Researcher: The target is a bacterial helix-turn-helix domain protein: MAKAPENFAETVKEVRQQLGLSQEELAHELGVSFSTINRWENSKTVPFKLARRQFEAFCERMKKQGKLA

The starting antibody Fv is: VH: QVQLVQSGAEVKETGESLNISCKVSGNFSTRGNISWVRQMPGNGLEWMGRIALSLGGTNYRPSFQGHVTISADKSTSTAYLQWRSLKASDTAMYYCARSEYGDDNPPYRRNGLDIWGQGTMVTVSS VL: EIVMTQSPLTLPVTPGAPASISCRSSQSLVASNGKSKLDWYLQKPGQSPQLLIYLASNRASGVPDRFSGSGSGTDFTLKISRVEAEDVGVYYCMQTYGYFDFGQGTRLEIK

In silico complex, binder last:
Amino acid sequence: MAKAPENFAETVKEVRQQLGLSQEELAHELGVSFSTINRWENSKTVPFKLARRQFEAFCERMKKQGKLA
Amino acid sequence: QVQLVQSGAEVKETGESLNISCKVSGNFSTRGNISWVRQMPGNGLEWMGRIALSLGGTNYRPSFQGHVTISADKSTSTAYLQWRSLKASDTAMYYCARSEYGDDNPPYRRNGLDIWGQGTMVTVSS
Amino acid sequence: EIVMTQSPLTLPVTPGAPASISCRSSQSLVASNGKSKLDWYLQKPGQSPQLLIYLASNRASGVPDRFSGSGSGTDFTLKISRVEAEDVGVYYCMQTYGYFDFGQGTRLEIK
Repeated sequence: MAKAPENFAETVKEVRQQLGLSQEELAHELGVSFSTINRWENSKTVPFKLARRQFEAFCERMKKQGKLA
Repeated sequence: QVQLVQSGAEVKETGESLNISCKVSGNFSTRGNISWVRQMPGNGLEWMGRIALSLGGTNYRPSFQGHVTISADKSTSTAYLQWRSLKASDTAMYYCARSEYGDDNPPYRRNGLDIWGQGTMVTVSS
Repeated sequence: EIVMTQSPLTLPVTPGAPASISCRSSQSLVASNGKSKLDWYLQKPGQSPQLLIYLASNRASGVPDRFSGSGSGTDFTLKISRVEAEDVGVYYCMQTYGYFDFGQGTRLEIK
């Protein structure tokens, strides 16, 4: 999501916590490194457009399955 | 210590609207969902849906989608269950319940409904 | 919808005896991280439900160690090693894999 850094970082953390995943487990689900998830949650950086789309698509699938609110 | 305090019992007629509340006491940067659970007279528990307190996202059991609305007001730390038009079959006890997903509980993440409100009895006469 | 089936539906138990309650799901509750998304709840007479077990086998805070949960996938068991009078009520399993679904409940009674 192209938003203020705090919104994205909190969104990633919220999604991971709702799903009951560690940062490493979420990284596995998204096909990215642990350090990428850690940077997203802690550095307030906004990912490149492709990575953002991957995250958003993942969130949409999880919502559709009832796993994410 | 977190508590969930629900609004009082309601006696209504079919077709009327209703909004019942679930106030979360304690610190309200809580990370969690509030679920609503129905228990019809003499029956078991039925999960209706939930709202994520931080971001406001909702999920509904499909059978309740469009019949009820779940919402929250972060400024008052209150979750709501709302009907636009009650049916006689809406007569039930309604519970709110919290699930917490804390970032400080390795090696696992919790999804259990660990704190429950006292319940709100709703009676709908036809 | 995941159908959750409990057995028995009524369980009379002599005080001090063990009790065992079964819960079966219509599909696997194993999440991608290997955890089984299954909770157990107790509703004592006239009270709100309370969480006993989450993620199949973890006791919630304040729950006595005579309660234990086991199982994975589709078959789950709640055991009470020594039933006490205060354990009377209705026990529910609930899947948390996606949308939530409760089992129909098991009424534990002292005989």

Everything said here about structures and binding comes from computational prediction, not measurement.

What do H:G57L and H:N59H in CDR-H2 do alongside H:R109T in CDR-H3? H: and L: mark the heavy and light chains, target residues have no prefix, and each chain is numbered sequentially.

Modeller: This variant is predicted to bind worse than the start. Originally, H:G57 grazes A69, H:N59 hydrogen-bonds to the backbone of L68 and A69, and H:R109 rests against G20. Histidine may not reproduce asparagine's bonds, but the variant has no reliable pose to confirm that.

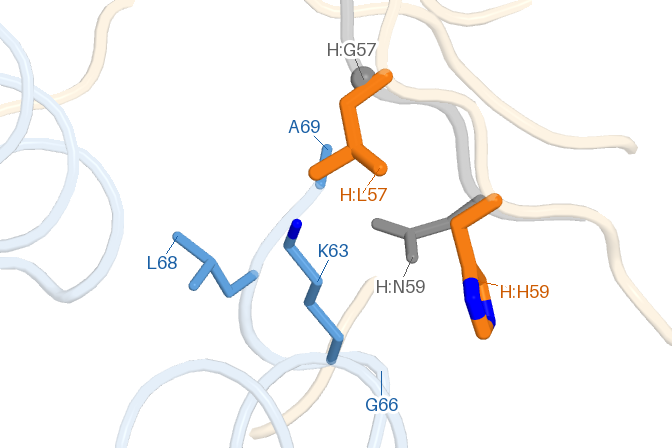
H:N59H and H:G57L overlaid on the earlier pose, with old side chains gray, new ones orange, and target K63, G66, L68 and A69 blue. The close-ups each come from a single predicted structure, whose polar contacts are dashed; the description keeps to bonds found in a majority of the models.

Researcher: What about H:G57E with L:Y99W in CDR-L3?

Modeller: The pair is expected to reduce affinity greatly. L:Y99 lies against Q65 and G66, where a target helix ends. The larger indole, or a glutamate near A69, might crowd this region, though the new contacts are uncertain.

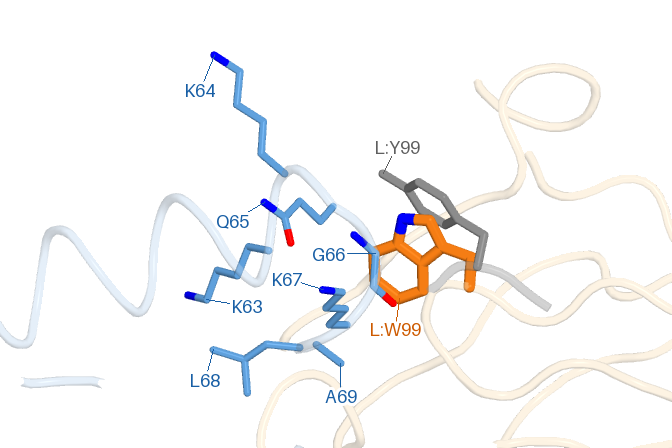
L:Y99W overlaid on the earlier pose, beside target residues K63 through A69.

Researcher: And H:S54R, H:D103Y and L:K37V, in CDR-H2, CDR-H3 and CDR-L1?

Modeller: Predicted affinity is about unchanged, so the start remains the best design so far. H:R54 trades serine's hydrogen bond to E14 for a salt bridge and also bonds to Q17. The other replacements lose faint contacts with Q17 and L19. The pose shifts, bringing H:P106 against S22 but breaking the L:S32 bond to E29, so gains and losses may cancel.

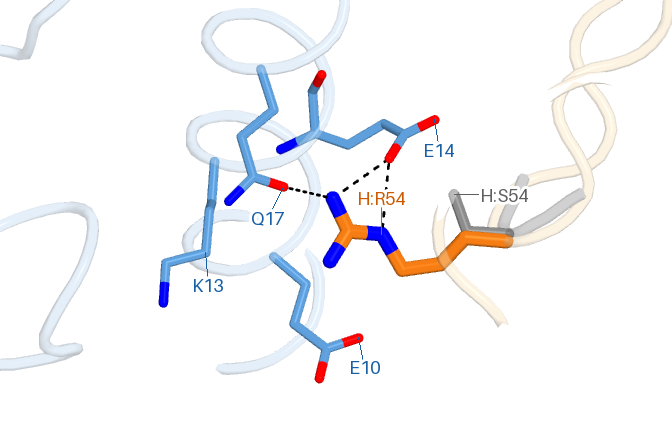
H:S54R with target E10, K13, E14 and Q17.

Researcher: How does H:R31S in CDR-H1 fare with H:D103Q?

Modeller: It is predicted to bind about as well as the start. Both original residues only brush Q17. The serine has no stable contact, and the glutamine just reaches K13 and Q17. The H:S54 bond to E14 disappears without an evident net cost.

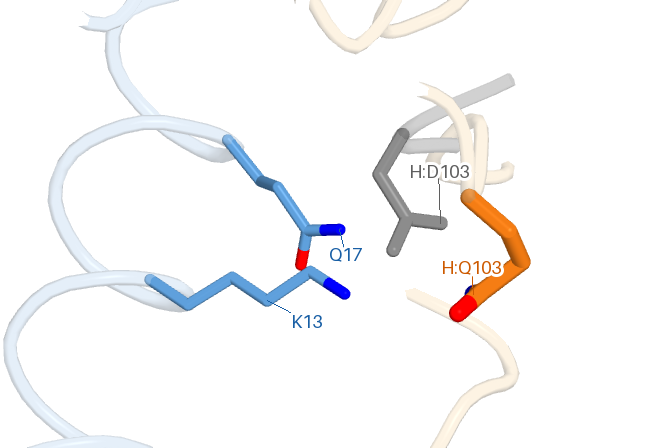
H:D103Q with target K13 and Q17.

Researcher: What comes of H:R109K with L:Y97E in CDR-L3?

Modeller: Modelled stability stays level. L:E97 forms a salt bridge with K67 in place of tyrosine's packing, while H:K109 loses arginine's contact with G20. H:R31 gains a hydrogen bond to Q17. The new polar contacts may simply offset the lost packing.

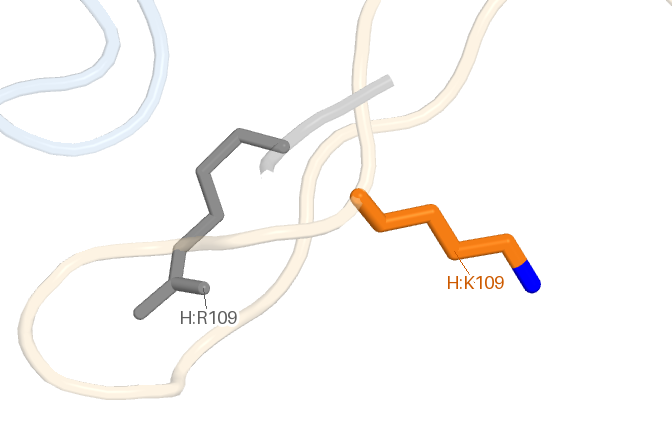
H:R109K, with the old binder overlaid on the new pose.

Researcher: And H:R31G with L:N33V in CDR-L1?

Modeller: No real change in affinity is expected. L:N33 bonds to the G20 backbone and lies against L21 and E25; valine, with no polar side chain, keeps only E25. Glycine drops the light touch of H:R31 on Q17. Neither original side chain seems essential.

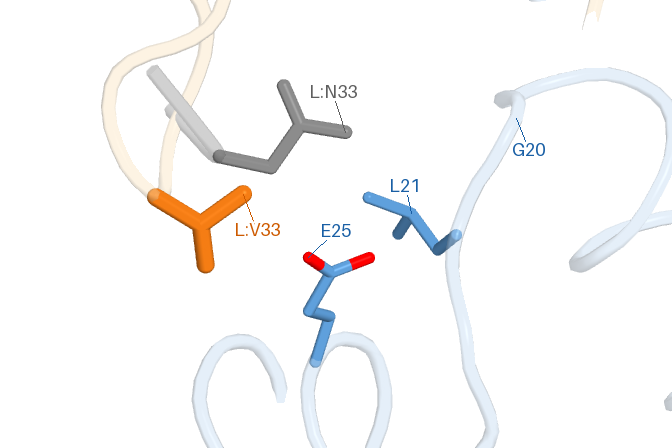
L:N33V with target G20, L21 and E25.

Researcher: What about H:L55Y and H:N59D in CDR-H2, plus L:G98I in CDR-L3?

Modeller: Together they are predicted to destabilize the complex severely, and no dependable pose emerges. In the start, H:L55 sits against T11 and E14, and L:G98 skims Q65, G66 and K67. Added bulk may fit poorly at either site, and aspartate lacks the amide hydrogens that H:N59 can offer the target's backbone.

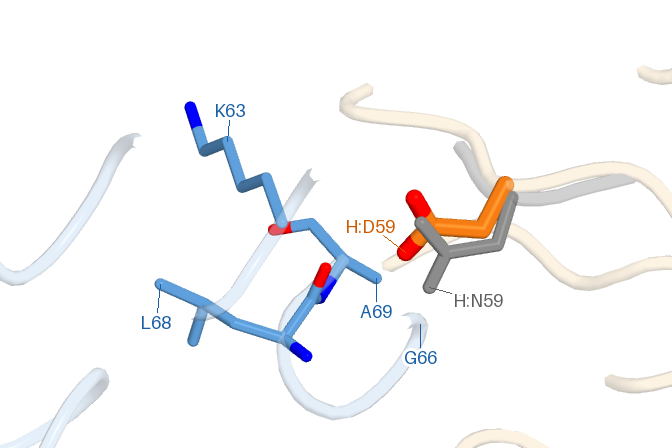
H:N59D overlaid on the earlier pose, with target K63, G66, L68 and A69.

Researcher: How about H:Y101V in CDR-H3, with L:N33S and L:Y99D?

Modeller: That variant is predicted to bind far more weakly. H:Y101 hydrogen-bonds to E14 and lies along E14, Q17 and Q18 on a target helix, a span valine is unlikely to cover. Contacts near G20 and Q65 are also at stake, and without a trustworthy pose the effects cannot be separated.

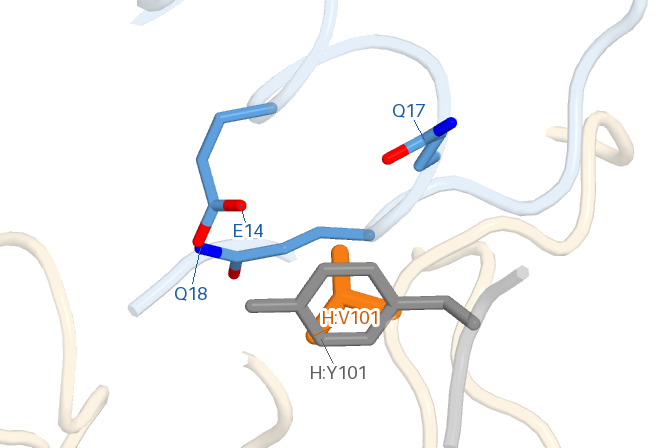
H:Y101V overlaid on the earlier pose, with target E14, Q17 and Q18.

Researcher: And H:R50W in CDR-H2 with H:Y101T?

Modeller: These are expected to reduce affinity sharply. The new contacts are unresolved, but rigid tryptophan probably cannot mimic the H:R50 hydrogen bond to the G66 backbone, and threonine lacks tyrosine's reach along the helix. Either could be responsible.

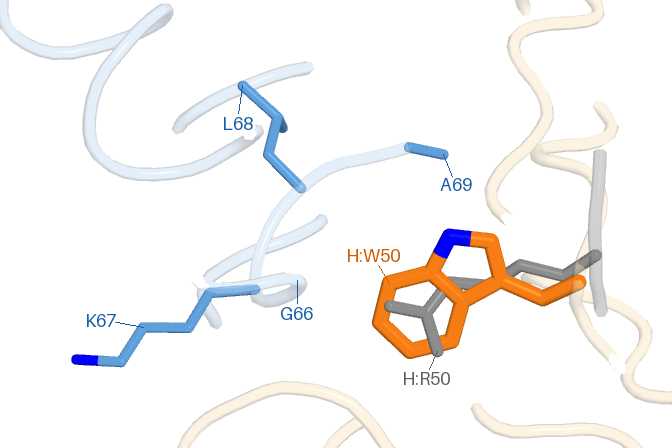
H:R50W with target G66, K67, L68 and A69.

Researcher: What happens with H:R31I, L:Y99S and the CDR-H3 replacement H:G102R?

Modeller: Predicted binding roughly matches the start. In a shifted pose, L:S99 makes a backbone-to-backbone hydrogen bond with G66 instead of tyrosine's packing, so a ring there appears dispensable in this setting. Position H:31 still grazes Q17, while H:R102 loses glycine's faint contact with it.

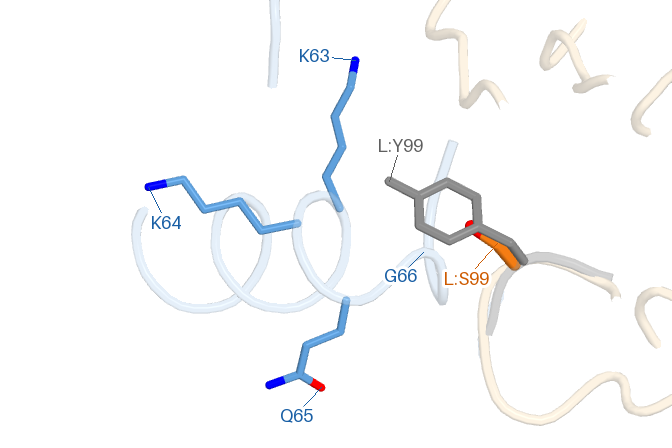
L:Y99S with target K63, K64, Q65 and G66.

Researcher: What about H:T58D in CDR-H2, with H:D103G and L:Y99E?

Modeller: This variant is predicted to bind much worse than the start, still the best design so far, and its placement is uncertain. H:T58 and H:D103 originally just reach A69 and Q17. Exchanging the L:Y99 ring for a carboxylate near backbone carbonyls may be costly despite nearby lysines, but that replacement is not isolated.

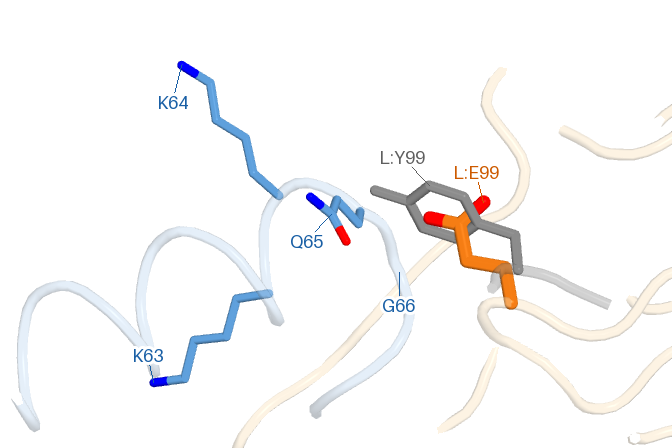
L:Y99E overlaid on the earlier pose, with target K63, K64, Q65 and G66.

Researcher: And H:D103G and H:D104N in CDR-H3, with L:Y99F?

Modeller: These are expected to enhance affinity, and all three carry forward into the best design so far. Phenylalanine, lacking tyrosine's hydroxyl, keeps the packing against Q65 and G66 and adds K64. Neither H:G103 nor H:N104 contacts the target steadily, and H:N59 loses its bond to A69. Better ring packing or a less acidic, more flexible loop could explain the gain.

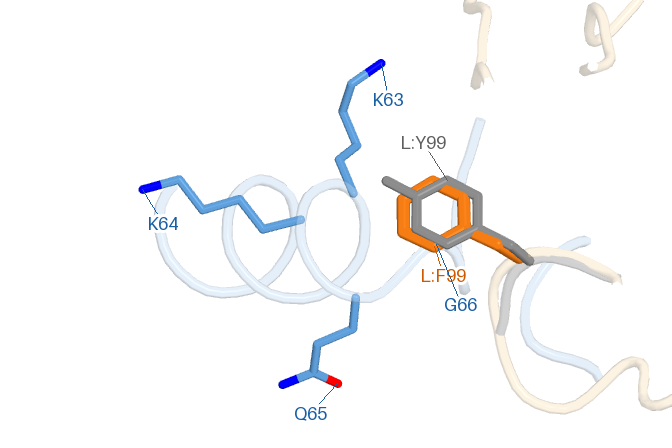
L:Y99F with target K63, K64, Q65 and G66.

Researcher: On that design, what do H:L55F and H:Y101H do?

Modeller: They are predicted to destabilize the complex and are not kept. Histidine stays against Q17 and Q18 but loses tyrosine's hydrogen bond and packing with E14. H:F55 adds T11 to leucine's E14 contact, and H:N104 gains a bond to R16. The shorter reach of histidine plausibly outweighs those additions.

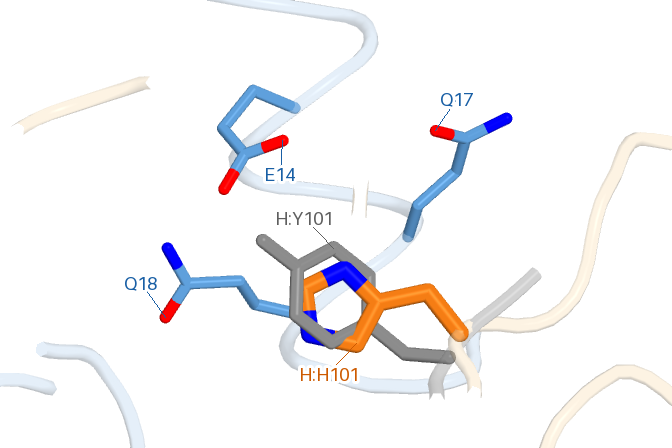
H:Y101H with target E14, Q17 and Q18.

Researcher: How about H:Y108G and H:R109N in CDR-H3?

Modeller: Expected affinity hardly moves, so the best design so far stands. Neither residue at H:108 has a lasting contact. In this background H:R109 bonds to the backbone of Q18 and L19 and touches Q18 and G20. Asparagine keeps only the G20 packing, suggesting those bonds add little overall.

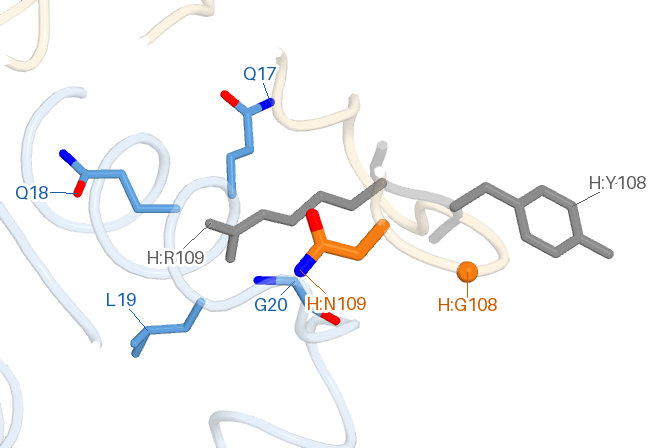
H:R109N and H:Y108G with target Q17, Q18, L19 and G20.

Researcher: And H:Y108I with L:K35Y in CDR-L1?

Modeller: This variant is predicted to bind far more tightly and becomes the best design so far. Direct contacts hardly explain it: neither old residue engages the target steadily, nor does L:Y35, and H:I108 only brushes G20. Elsewhere, H:G103 gains a backbone hydrogen bond to Q17, and H:N104 bonds to R16 through both backbone and side chain. One or both replacements may settle CDR-H3 against the helix.

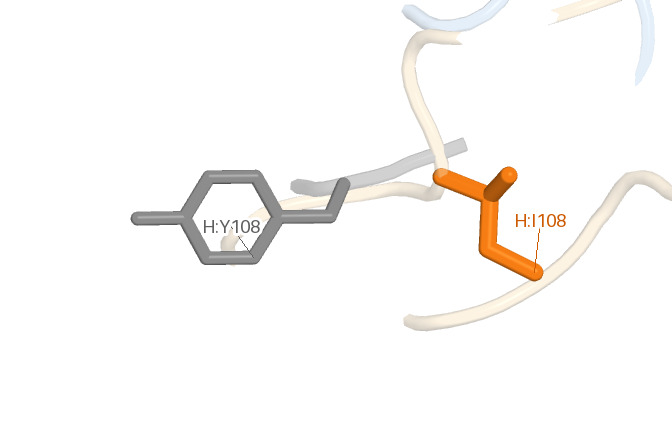
A close-up of H:Y108I.

Researcher: What happens with the reversions H:G103D and L:F99Y?

Modeller: They are expected to reduce affinity greatly. Tyrosine keeps Q65 and G66 but loses K64. H:D103 retains the backbone bond to Q17, yet H:N104 lets go of R16 and H:P107 leaves G20. Glycine may allow a loop shape that aspartate disfavors, though the two reversions cannot be judged separately.

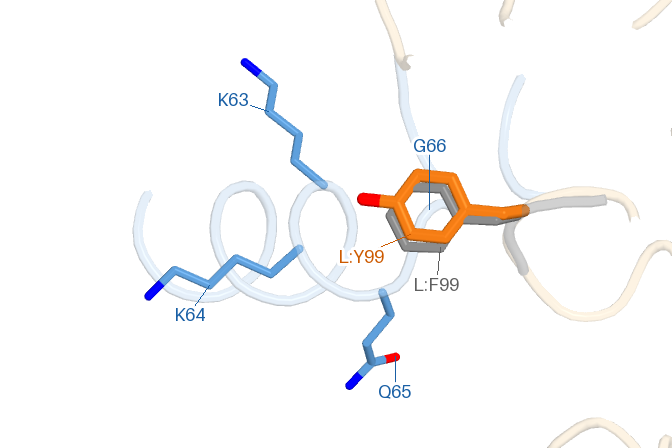
L:F99Y with target K63, K64, Q65 and G66.

Researcher: Which design is best overall?

Modeller: The one carrying H:D103G, H:D104N, H:Y108I, L:K35Y and L:Y99F. It is predicted to bind far better than the start, with moderate confidence in its interface. Its sequence is: VH: QVQLVQSGAEVKETGESLNISCKVSGNFSTRGNISWVRQMPGNGLEWMGRIALSLGGTNYRPSFQGHVTISADKSTSTAYLQWRSLKASDTAMYYCARSEYGGNNPPIRRNGLDIWGQGTMVTVSS VL: EIVMTQSPLTLPVTPGAPASISCRSSQSLVASNGYSKLDWYLQKPGQSPQLLIYLASNRASGVPDRFSGSGSGTDFTLKISRVEAEDVGVYYCMQTYGFFDFGQGTRLEIK

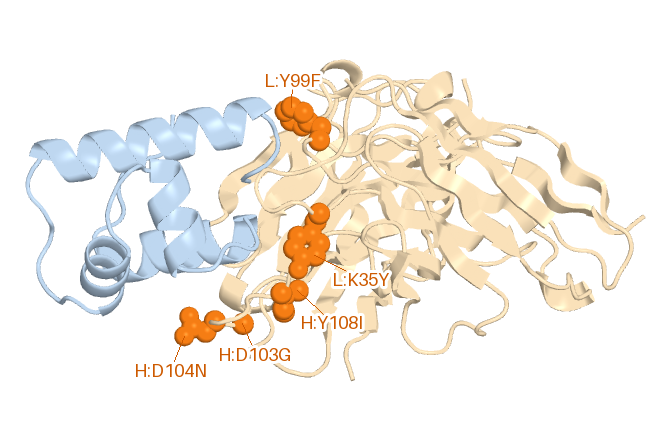
The final complex, with the target pale blue, the binder pale orange and side chains that differ from the start as orange spheres.

Researcher: So what does this target want from a binder?

Modeller: The predictions favor holding two patches. Along the helix from E14 to Q18, they favor tyrosine at H:101, whose ring can pack while its hydroxyl reaches E14, supported by H:R31, H:S54 and H:L55. Glycine at H:103 and a neutral amide at H:104 bond to Q17 and R16, apparently helped indirectly by the pairing of H:I108 and L:Y35.

At the target's C-terminal end, they favor hydrogen-bond donors for the backbone, as in H:R50 and H:N59, and a nonpolar ring at L:99 against K64, Q65 and G66. There seems to be more freedom at H:31, H:54, H:109, L:33 and L:97.

The predictions argue against shortening H:Y101, replacing H:R50 or H:N59, enlarging H:G57 or L:G98, and putting an acid or tryptophan at L:99. Each warning is an inference, because these replacements always come with others.